Mutating a nanobody against a YgiT-type zinc finger protein

The starting design was a nanobody (VHH) modelled against a YgiT-type zinc finger domain-containing protein from the Terrabacteria group. Every structure and outcome here was computed, and none rests on a binding measurement. Residues are numbered sequentially along each chain, not by an antibody scheme.

Target sequence: MKTCPLCGGELEEKIVTHPQEYKGKIIILENVPAELCRQCGEVLLRPDILERVQEVVWSEVAPKRTASVPVYDLAQL

Starting design: QGQLVESGGGLVQPGGSLRLSCADAGDISNVLAMAWYRQAPGKERELVARIFSDGSTKYADFVKGRFTISRDNAKSTLYLQMNSLKPEDTAMYYCARVDRVGGFALQVYWGQGTRVTVSA

In silico complex, binder last:
């Protein structure tokens, strides 16, 4: 079992939905293999997974679907 | 992709000292954290020391002041000064680098390790 390099907590292998910031937008990648820290909640990506994520993001290929996300402006509340 | 190369391991007598180095091809001044881990045969890899981007450090309890983590940003190198070595410090020592990726996830890079053997 691996130990989280930030907090020292236990890492668990999981399939996650990964948000990625790119050019001021949030892109959602589903079914991403990752390690999740059970203590601090950080998500770690293996290098080969990260390469695939970056290739998809930078290619700007059309997504299979889009989603609606609420956006709030904290300064206007 | 970053590549970490550890060096400085070897065979040493109890009470001796070693200095481990971890060279990184990239700039380490802005990473979230760098760390040393160790793994003895048949045991899980365990955290030894961390150094954070603000320069603060944290050590595992078993270190008890014997080890010092440091970095040289100009050389992109992380160090572990190990003093007063004991047989139970015998392990493979690994360098780790932690970056934030895409705003939300972490990327951890590992070296291949350097062996430290402490025996009479």
């Amino acid at each position: 079992m691996k130990t989280c390099p930030l907090c020292g907590g236990e890492l668990e292998e999981k399939i996650v939905t990964h948000p990625q910031e790119y050019k001021g937008k949030i892109i959602i990648l589903e079914n991403v293999p990752a390690e999740l820290c059970r203590q601090c909640g950080e998500v770690l990506l293996r290098p080969d997974i990260l390469e695939r994520v970056q290739e998809v993001v930078w290619s700007e290929v059309a997504p299979k679907r889009t989603a609606s996300v609420p956006v709030y402006d904290l300064a206007q509340l | 992709q970053g590549q970490l190369v550890e060096s400085g391991g070897g065979l040493v007598q109890p009470g001796g000292s070693l200095r481990l180095s971890c060279a990184d091809a990239g700039d380490i001044s802005n990473v979230l954290a760098m760390a040393w881990y160790r793994q003895a045969p048949g045991k899980e890899r365990e955290l030894v020391a961390r150094i954070f981007s603000d320069g603060s450090t944290k050590y595992a309890d078993f270190v008890k002041g014997r080890f010092t983590i440091s970095r040289d940003n100009a050389k992109s190198t992380l160090y572990l000064q190990m003093n007063s070595l004991k047989p139970e410090d015998t392990a493979m020592y690994y360098c780790a680098r932690v970056d934030r990726v895409g705003g939300f996830a972490l990327q951890v890079y590992w070296g291949q390790g350097t062996r430290v053997t402490v025996s009479a």

The nanobody sat mainly on its CDR3. There Leu106 paired its backbone with the target strand at Val43 and Leu45, while its neighbours reached the target's Pro19 to Glu21 strand and the helix carrying Leu50. A second patch surrounded the target's Pro5 and Leu6, in a loop near the N terminus, and included binder Leu32 in CDR1, Tyr37 in the framework, and Arg50 and Phe52 in CDR2.

Step 1 made two CDR3 mutations, Gly102 to Asn and Val108 to Leu. The glycine had shared a backbone hydrogen bond with target Glu21, and the valine had rested on target Leu44. The variant ranked lower than the start. It gave no reliable pose, and this step alone could not separate the two effects.

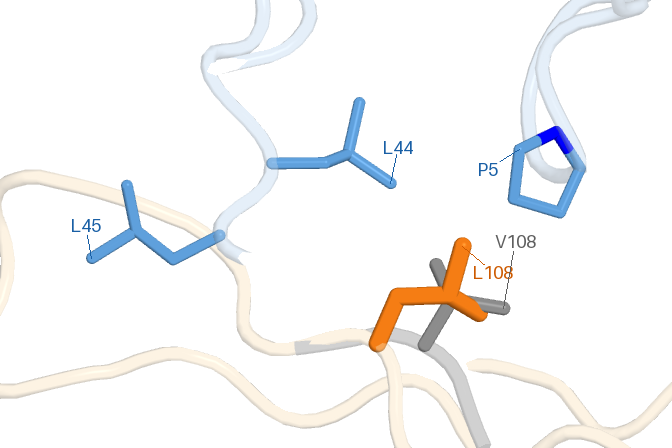
Val108 to Leu near target Pro5, Leu44 and Leu45, with the old side chain gray, the new one orange and target residues blue. Here and below, any dashes link polar atoms that lie close in one sampled model; the discussion ignores those that don't recur across predictions.

Step 2 combined Leu32 to Asn in CDR1 with Arg100 to Gly in CDR3. The leucine had lain against target Leu6, and the arginine had formed a salt bridge with target Glu42. Predicted affinity was far lower. The complex could not be placed with confidence, but losing a hydrophobic contact, a charge pair or both was a plausible cause.

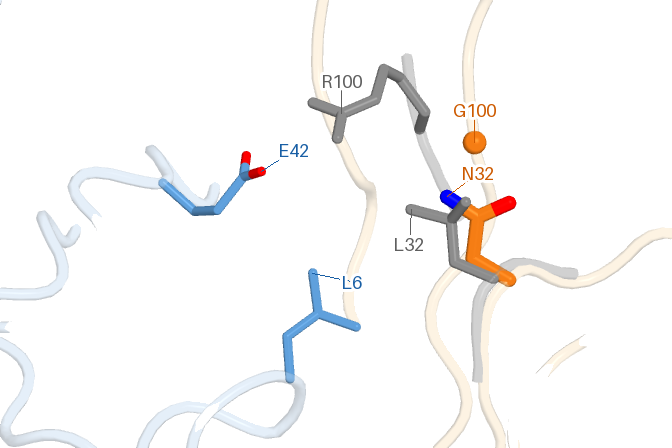
Leu32 to Asn and Arg100 to Gly, laid onto the earlier pose, with target Leu6 and Glu42.

Step 3 changed Gly103 to Tyr in CDR3, where the glycine had only grazed target Glu21. This was predicted to impair binding. No dependable structure emerged; the loop may have needed glycine's flexibility or lacked room for a ring.

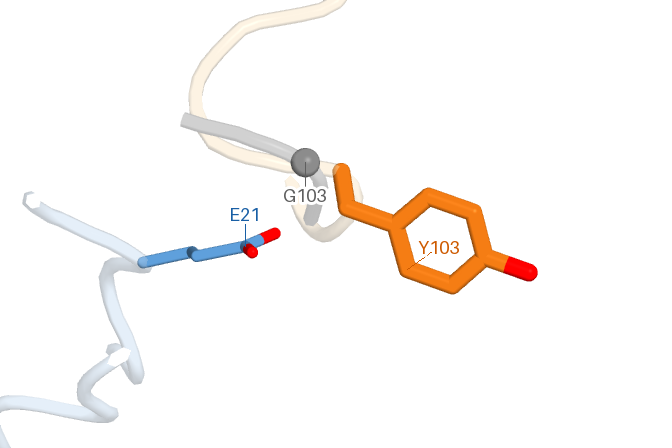
Gly103 to Tyr beside target Glu21.

Step 4 tried Val108 to Leu alone, at the CDR3 contact with target Leu44. It ranked lower, with an uncertain pose. The longer side chain probably fitted less well, and this mutation could have been enough to explain step 1.

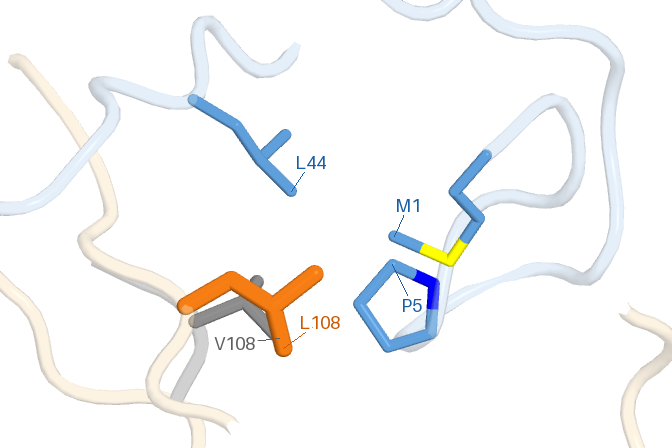
Val108 to Leu with target Met1, Pro5 and Leu44.

Step 5 paired Leu32 to Ile, at the CDR1 contact with target Leu6, with Gly102 to Leu, at the CDR3 backbone bond to target Glu21. Predicted affinity was about the same, and the start remained the running best. Ile32 still touched target Leu6, while Leu102 bonded through its backbone to target Gln20 and lay against Leu50, Val53 and Gln54. Binder Phe104 changed partners and Tyr37 lost its hydrogen bond to target Thr3, so gains and losses may have cancelled.

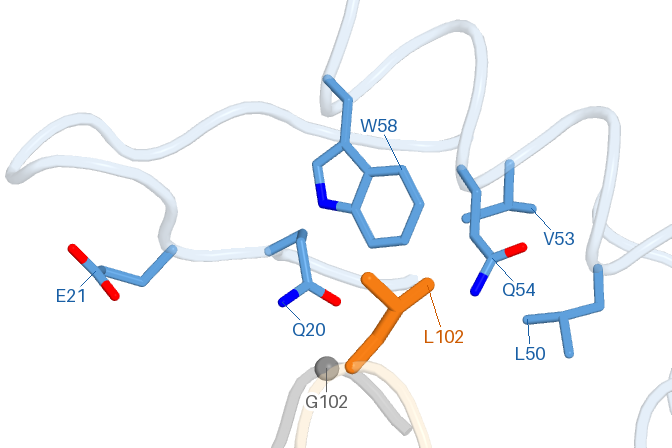
Gly102 to Leu among target Gln20, Glu21, Leu50, Val53 and Gln54.

In step 6 the mutation was Val98 to Leu, at a CDR3 position that had leaned on target Pro5. The variant was predicted to bind worse. Its contacts could not be read reliably, though crowding against the target loop was one possibility.

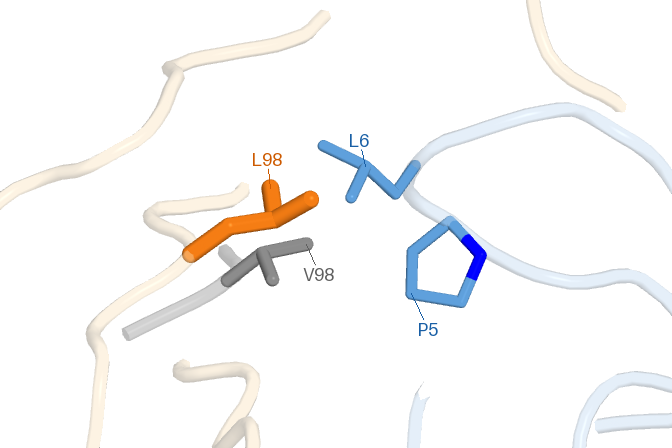
Val98 to Leu next to target Pro5 and Leu6.

Step 7 changed Leu106 to Tyr. Besides pairing with the target strand, this CDR3 leucine had nestled among target Leu6, Glu42 and Leu44. The design ranked far lower and had no trustworthy pose. The site was probably too tight for an aromatic ring, which could also have disturbed the backbone pairing.

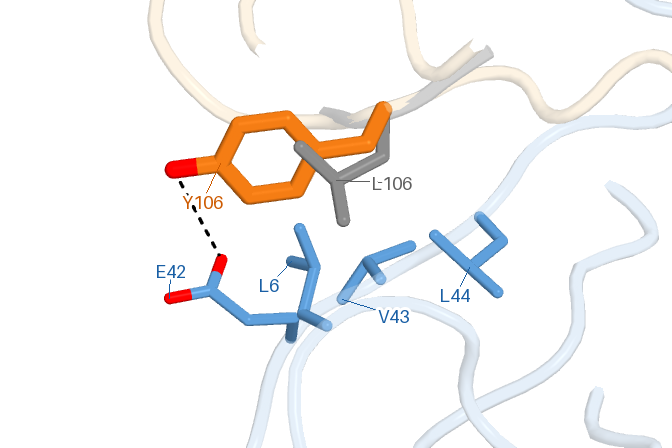
Leu106 to Tyr with target Leu6, Glu42, Val43 and Leu44.

Step 8 made Ala33 to Ser in CDR1, where the alanine had just brushed target Leu6. Predicted affinity was lower. The pose was unresolved, but a hydroxyl may have been poorly suited to so nonpolar a neighbourhood.

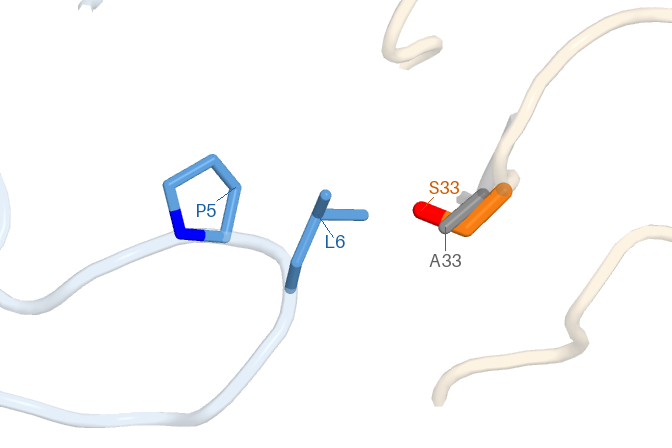
Ala33 to Ser near target Pro5 and Leu6.

Step 9 joined Arg100 to Ser with Leu106 to Trp, replacing the CDR3 residues that had bridged to target Glu42 and filled the space by target Leu6 and Leu44. The pair was predicted to impair binding greatly. No firm pose was obtained. An oversized ring would agree with step 7, although the missing charge may also have mattered.

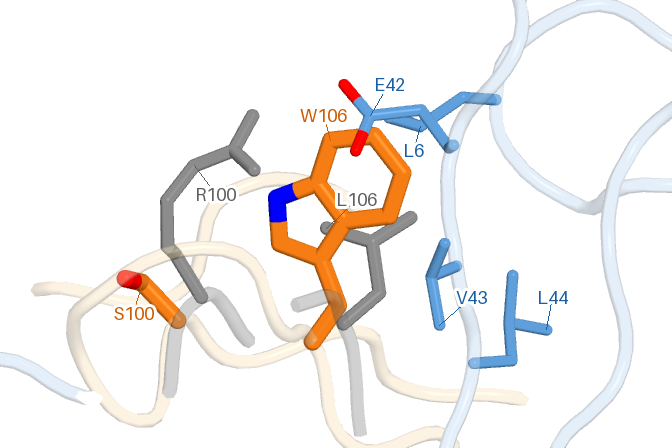
Leu106 to Trp and Arg100 to Ser, laid onto the earlier pose, with target Leu6, Glu42, Val43 and Leu44.

Step 10 combined Val98 to Leu, at the contact with target Pro5, and Leu106 to Val, on the target strand. The variant ranked lower, leaving the start as the running best. Its pose was uncertain, and since Val98 to Leu had ranked lower by itself, little could be concluded about valine at 106.

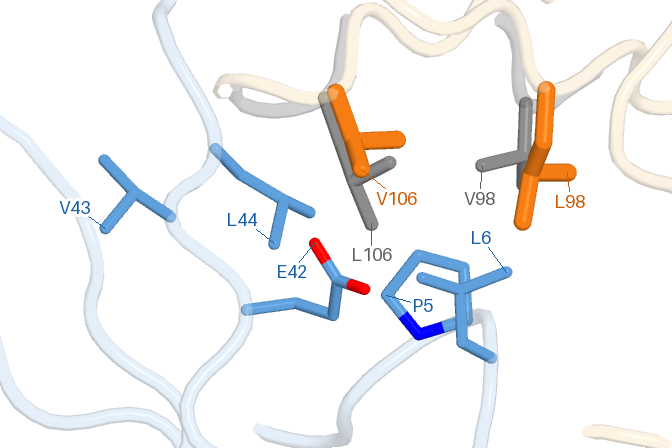
Leu106 to Val and Val98 to Leu with target Pro5, Leu6, Glu42 and Leu44.

Step 11 made Leu106 to Ile and Gln107 to Val in CDR3. The leucine had touched target Leu6, Glu42 and Leu44, and the glutamine target Leu50. Predicted affinity was far higher, and this became the running best. Ile106 kept the earlier contacts and backbone bonds and added target Pro5, while Val107 covered target Pro47 as well as Leu50. Binder Tyr109 also reached target Pro47, and Arg50 gained a hydrogen bond to the target's Pro5 backbone, though Tyr37 lost its bond to target Thr3. Both new residues branch at the beta carbon, which favors an extended backbone, so they may have steadied the strand pairing while adding nonpolar contact. Neither was tested alone.

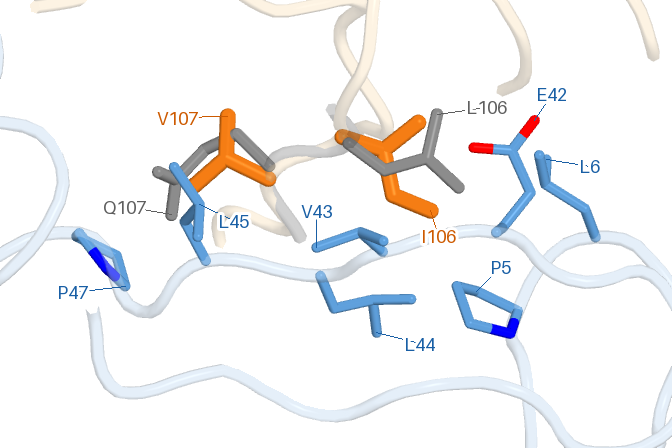
Leu106 to Ile and Gln107 to Val with target Pro5, Leu6, Glu42 through Leu45, and Pro47.

Step 12 built on that design with Phe104 to Tyr and Ile106 to Asn in CDR3. The phenylalanine had touched target Pro19 and Ile26, and the isoleucine target Pro5, Leu6, Glu42 and Leu44. The result ranked far lower. Tyr104 kept the ring's contacts and added target Gln20. Asn106 hydrogen bonded to target Glu42 but let go of Pro5, Leu6 and the Val43 backbone, and binder Gly102 lost its bond to target Glu21. Asparagine's weak preference for strands was a possible cause, though the tyrosine could not be cleared.

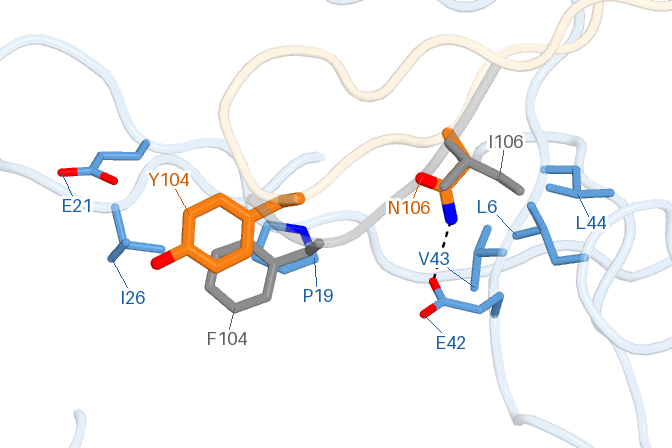
Ile106 to Asn and Phe104 to Tyr with target Leu6, Pro19, Ile26, Glu42 and Leu44.

Step 13 introduced Arg50 to Ala in CDR2 and Tyr109 to Arg in CDR3. The original arginine had hydrogen bonded to the backbone of target Pro5 and Leu6, and the tyrosine had rested on target Pro47. This variant was predicted to bind far worse. Ala50 scarcely reached target Pro5, Arg109 found no stable partner, and the pose shifted. Either lost contact, or both, may have helped hold the nanobody in position.

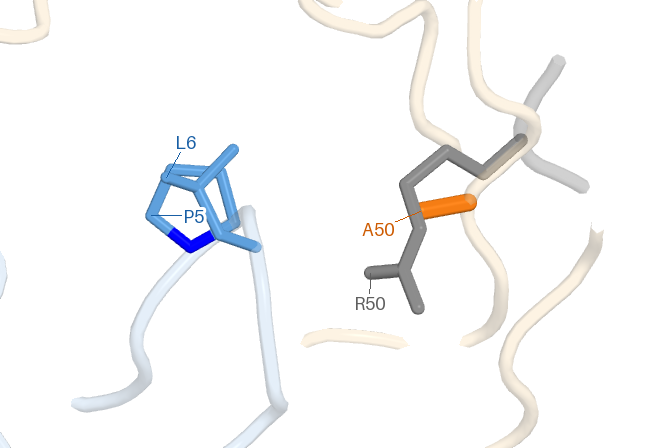
Arg50 to Ala beside target Pro5 and Leu6.

Step 14 tried Ala33 to Leu at the CDR1 position that skimmed target Leu6. The ranking was essentially unchanged, and the mutation was not kept. Leu33 reached target Pro5 and Leu6, and the framework gained contacts with target Met1, Lys2 and Thr3. However, binder Val98 came off target Leu6 and Val108 off target Pro5, suggesting that the leucine largely took over surface already covered.

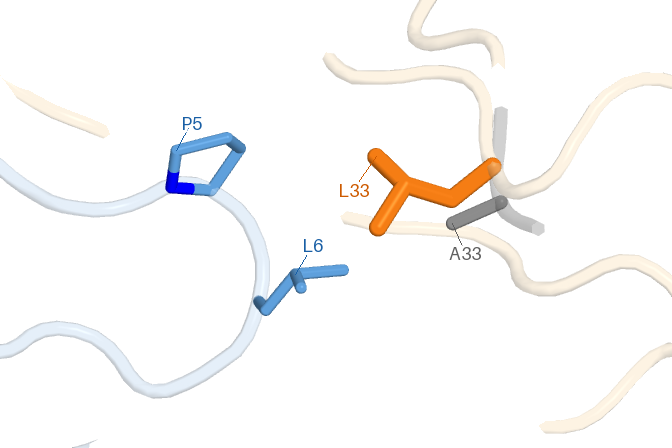
Ala33 to Leu with target Pro5 and Leu6.

Step 15 combined Val101 to Leu, at a CDR3 contact with target Leu50, and Ile106 to Leu, between the target's loop and strand. Predicted affinity was much lower. Leu101 still met target Leu50, but Leu106 no longer reached target Pro5, and binder Gly102 lost its backbone bond to target Glu21. These modest changes did not fully explain so large a drop. Both mutations removed beta branching, which may have altered the loop's preferred shape.

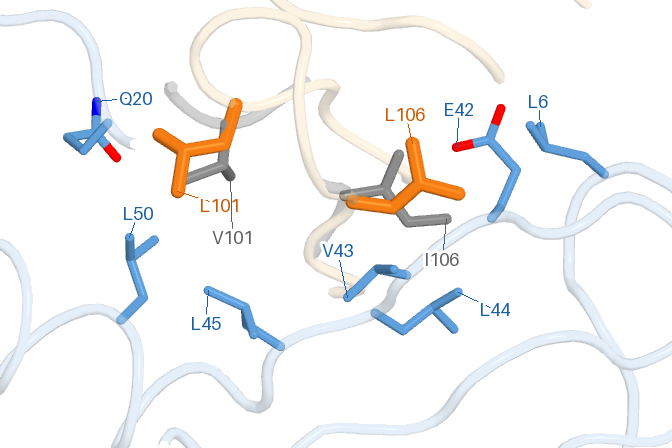
Ile106 to Leu and Val101 to Leu with target Leu6, Glu42 through Leu45, and Leu50.

Step 16 made Gly102 to Asn alone, replacing the CDR3 glycine whose backbone had bonded to target Glu21. The mutation was predicted to improve binding, and Asn102 joined Ile106 and Val107 in the running best. The asparagine had no consistent target contact, so direct interactions did not explain the gain. Binder Phe104 left target Ile26 and now lay toward the helix, which suggested that the loop had rearranged.

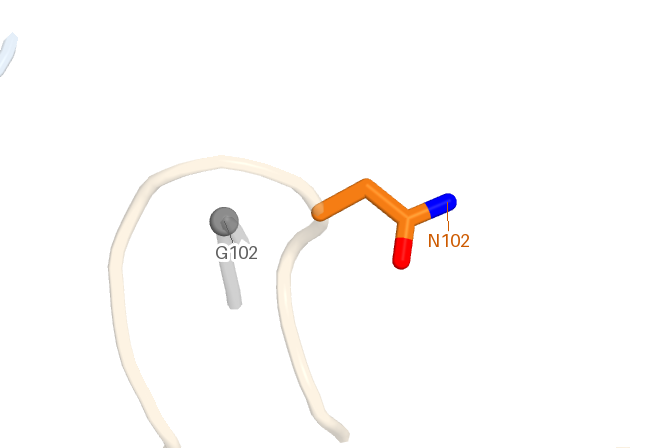
Gly102 to Asn, with the old binder laid onto the new pose and no target residue close enough to draw.

Step 17 changed Ile106 to Leu and Val107 to Met. In the running best, the isoleucine had touched target Glu42 and Leu44 and bonded to the Leu45 backbone, while the valine had met target Leu45, Pro47 and Leu50. The design ranked far lower and could not be modelled in a reliable pose. The outcome was again consistent with a preference for beta branching in this stretch of CDR3.

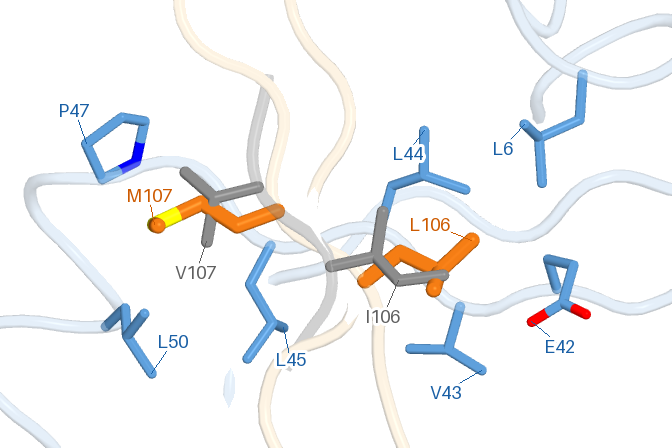
Ile106 to Leu and Val107 to Met with target Glu42, Leu44, Leu45, Pro47 and Leu50.

Step 18 made Phe104 to Asn and Ile106 to Thr. The phenylalanine had spread across target Gln20, Leu50, Val53, Gln54, Val57 and Trp58, and the isoleucine had lain on target Glu42 and Leu44. The variant was predicted to bind better, and both mutations entered the running best. Asn104 hydrogen bonded to target Gln20 and to the backbone of Pro19 and Glu21. Thr106 kept the isoleucine's contacts and added a hydrogen bond to target Glu42. Binder Asn102 now bonded to target Gln54 and, through its backbone, to target Gln20, while Ala105 came off target Leu45. The polar network may have outweighed the lost aromatic packing. Threonine, unlike the asparagine of step 12, offered a polar group while keeping beta branching, but the credit could not be divided between the two mutations.

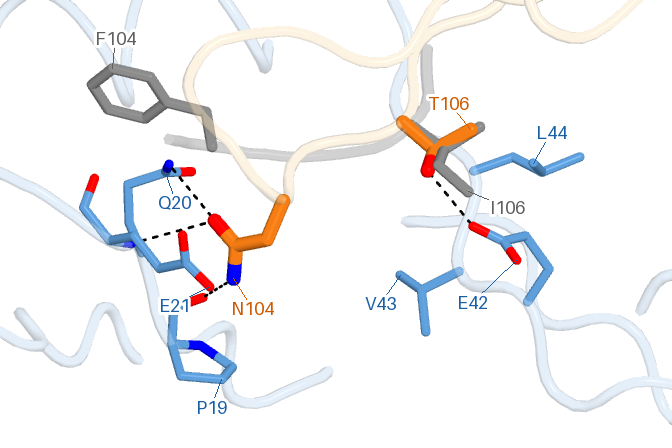
Phe104 to Asn and Ile106 to Thr, with the old binder laid onto the new pose, near target Pro19 through Glu21 and Glu42 through Leu44.

Step 19 paired Leu32 to Val in CDR1 with Val107 to Gln in CDR3. The leucine had touched target Leu6, and the valine target Pro47 and Leu50. Predicted affinity was far lower, and no dependable pose was found. Val32 may have been too short for its contact, and Gln107 may have been too polar and flexible for the nonpolar face of the helix.

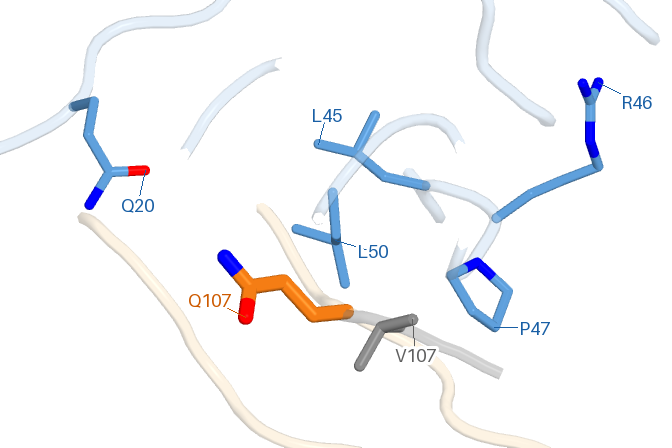
Val107 to Gln with target Gln20, Leu45, Arg46, Pro47 and Leu50.

The overall best was the design from step 18, carrying Gly102 to Asn, Phe104 to Asn, Leu106 to Thr and Gln107 to Val. It ranked far higher than the start, and its interface was predicted with confidence.

Final design: QGQLVESGGGLVQPGGSLRLSCADAGDISNVLAMAWYRQAPGKERELVARIFSDGSTKYADFVKGRFTISRDNAKSTLYLQMNSLKPEDTAMYYCARVDRVNGNATVVYWGQGTRVTVSA

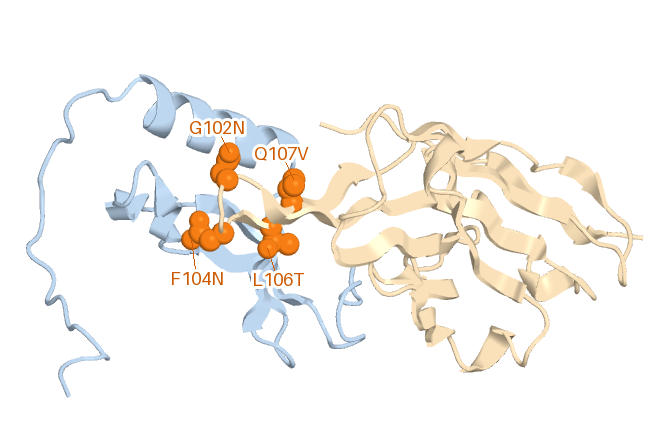
The whole final complex, with the target pale blue, the binder pale orange and side chains that differ from the start as orange spheres.

The predictions favored a CDR3 that ran along the target's Glu42 to Leu45 strand, with binder positions 106 and 108 bonding to the target's Leu45 backbone. Compact, beta-branched residues did best there: Thr or Ile at 106 against target Glu42 and Leu44, Val at 107 against target Pro47 and Leu50, and Val at 108 against target Leu44. Just before that stretch, they favored Asn at 102 and, together with Thr106, Asn at 104, supplying hydrogen bonds to the target's Pro19 to Glu21 strand and Gln54. The best design also kept nonpolar Leu32, Phe52 and Val98 around target Pro5 and Leu6, Tyr37 and Arg50 bonded to that loop's backbone, Arg100 paired with target Glu42, and Val101 and Tyr109 on the target helix. None of these retained residues except Val98 was tested alone.

The predictions disfavored an aromatic ring at binder position 106, Leu at 98 or 108, Tyr at 103 and Ser at 33. Paired mutations that removed Arg50 or Arg100, or gave up beta branching at 106 or 107, all ranked far lower. Extra hydrophobic bulk at 33 or 102 made new contacts without raising predicted affinity.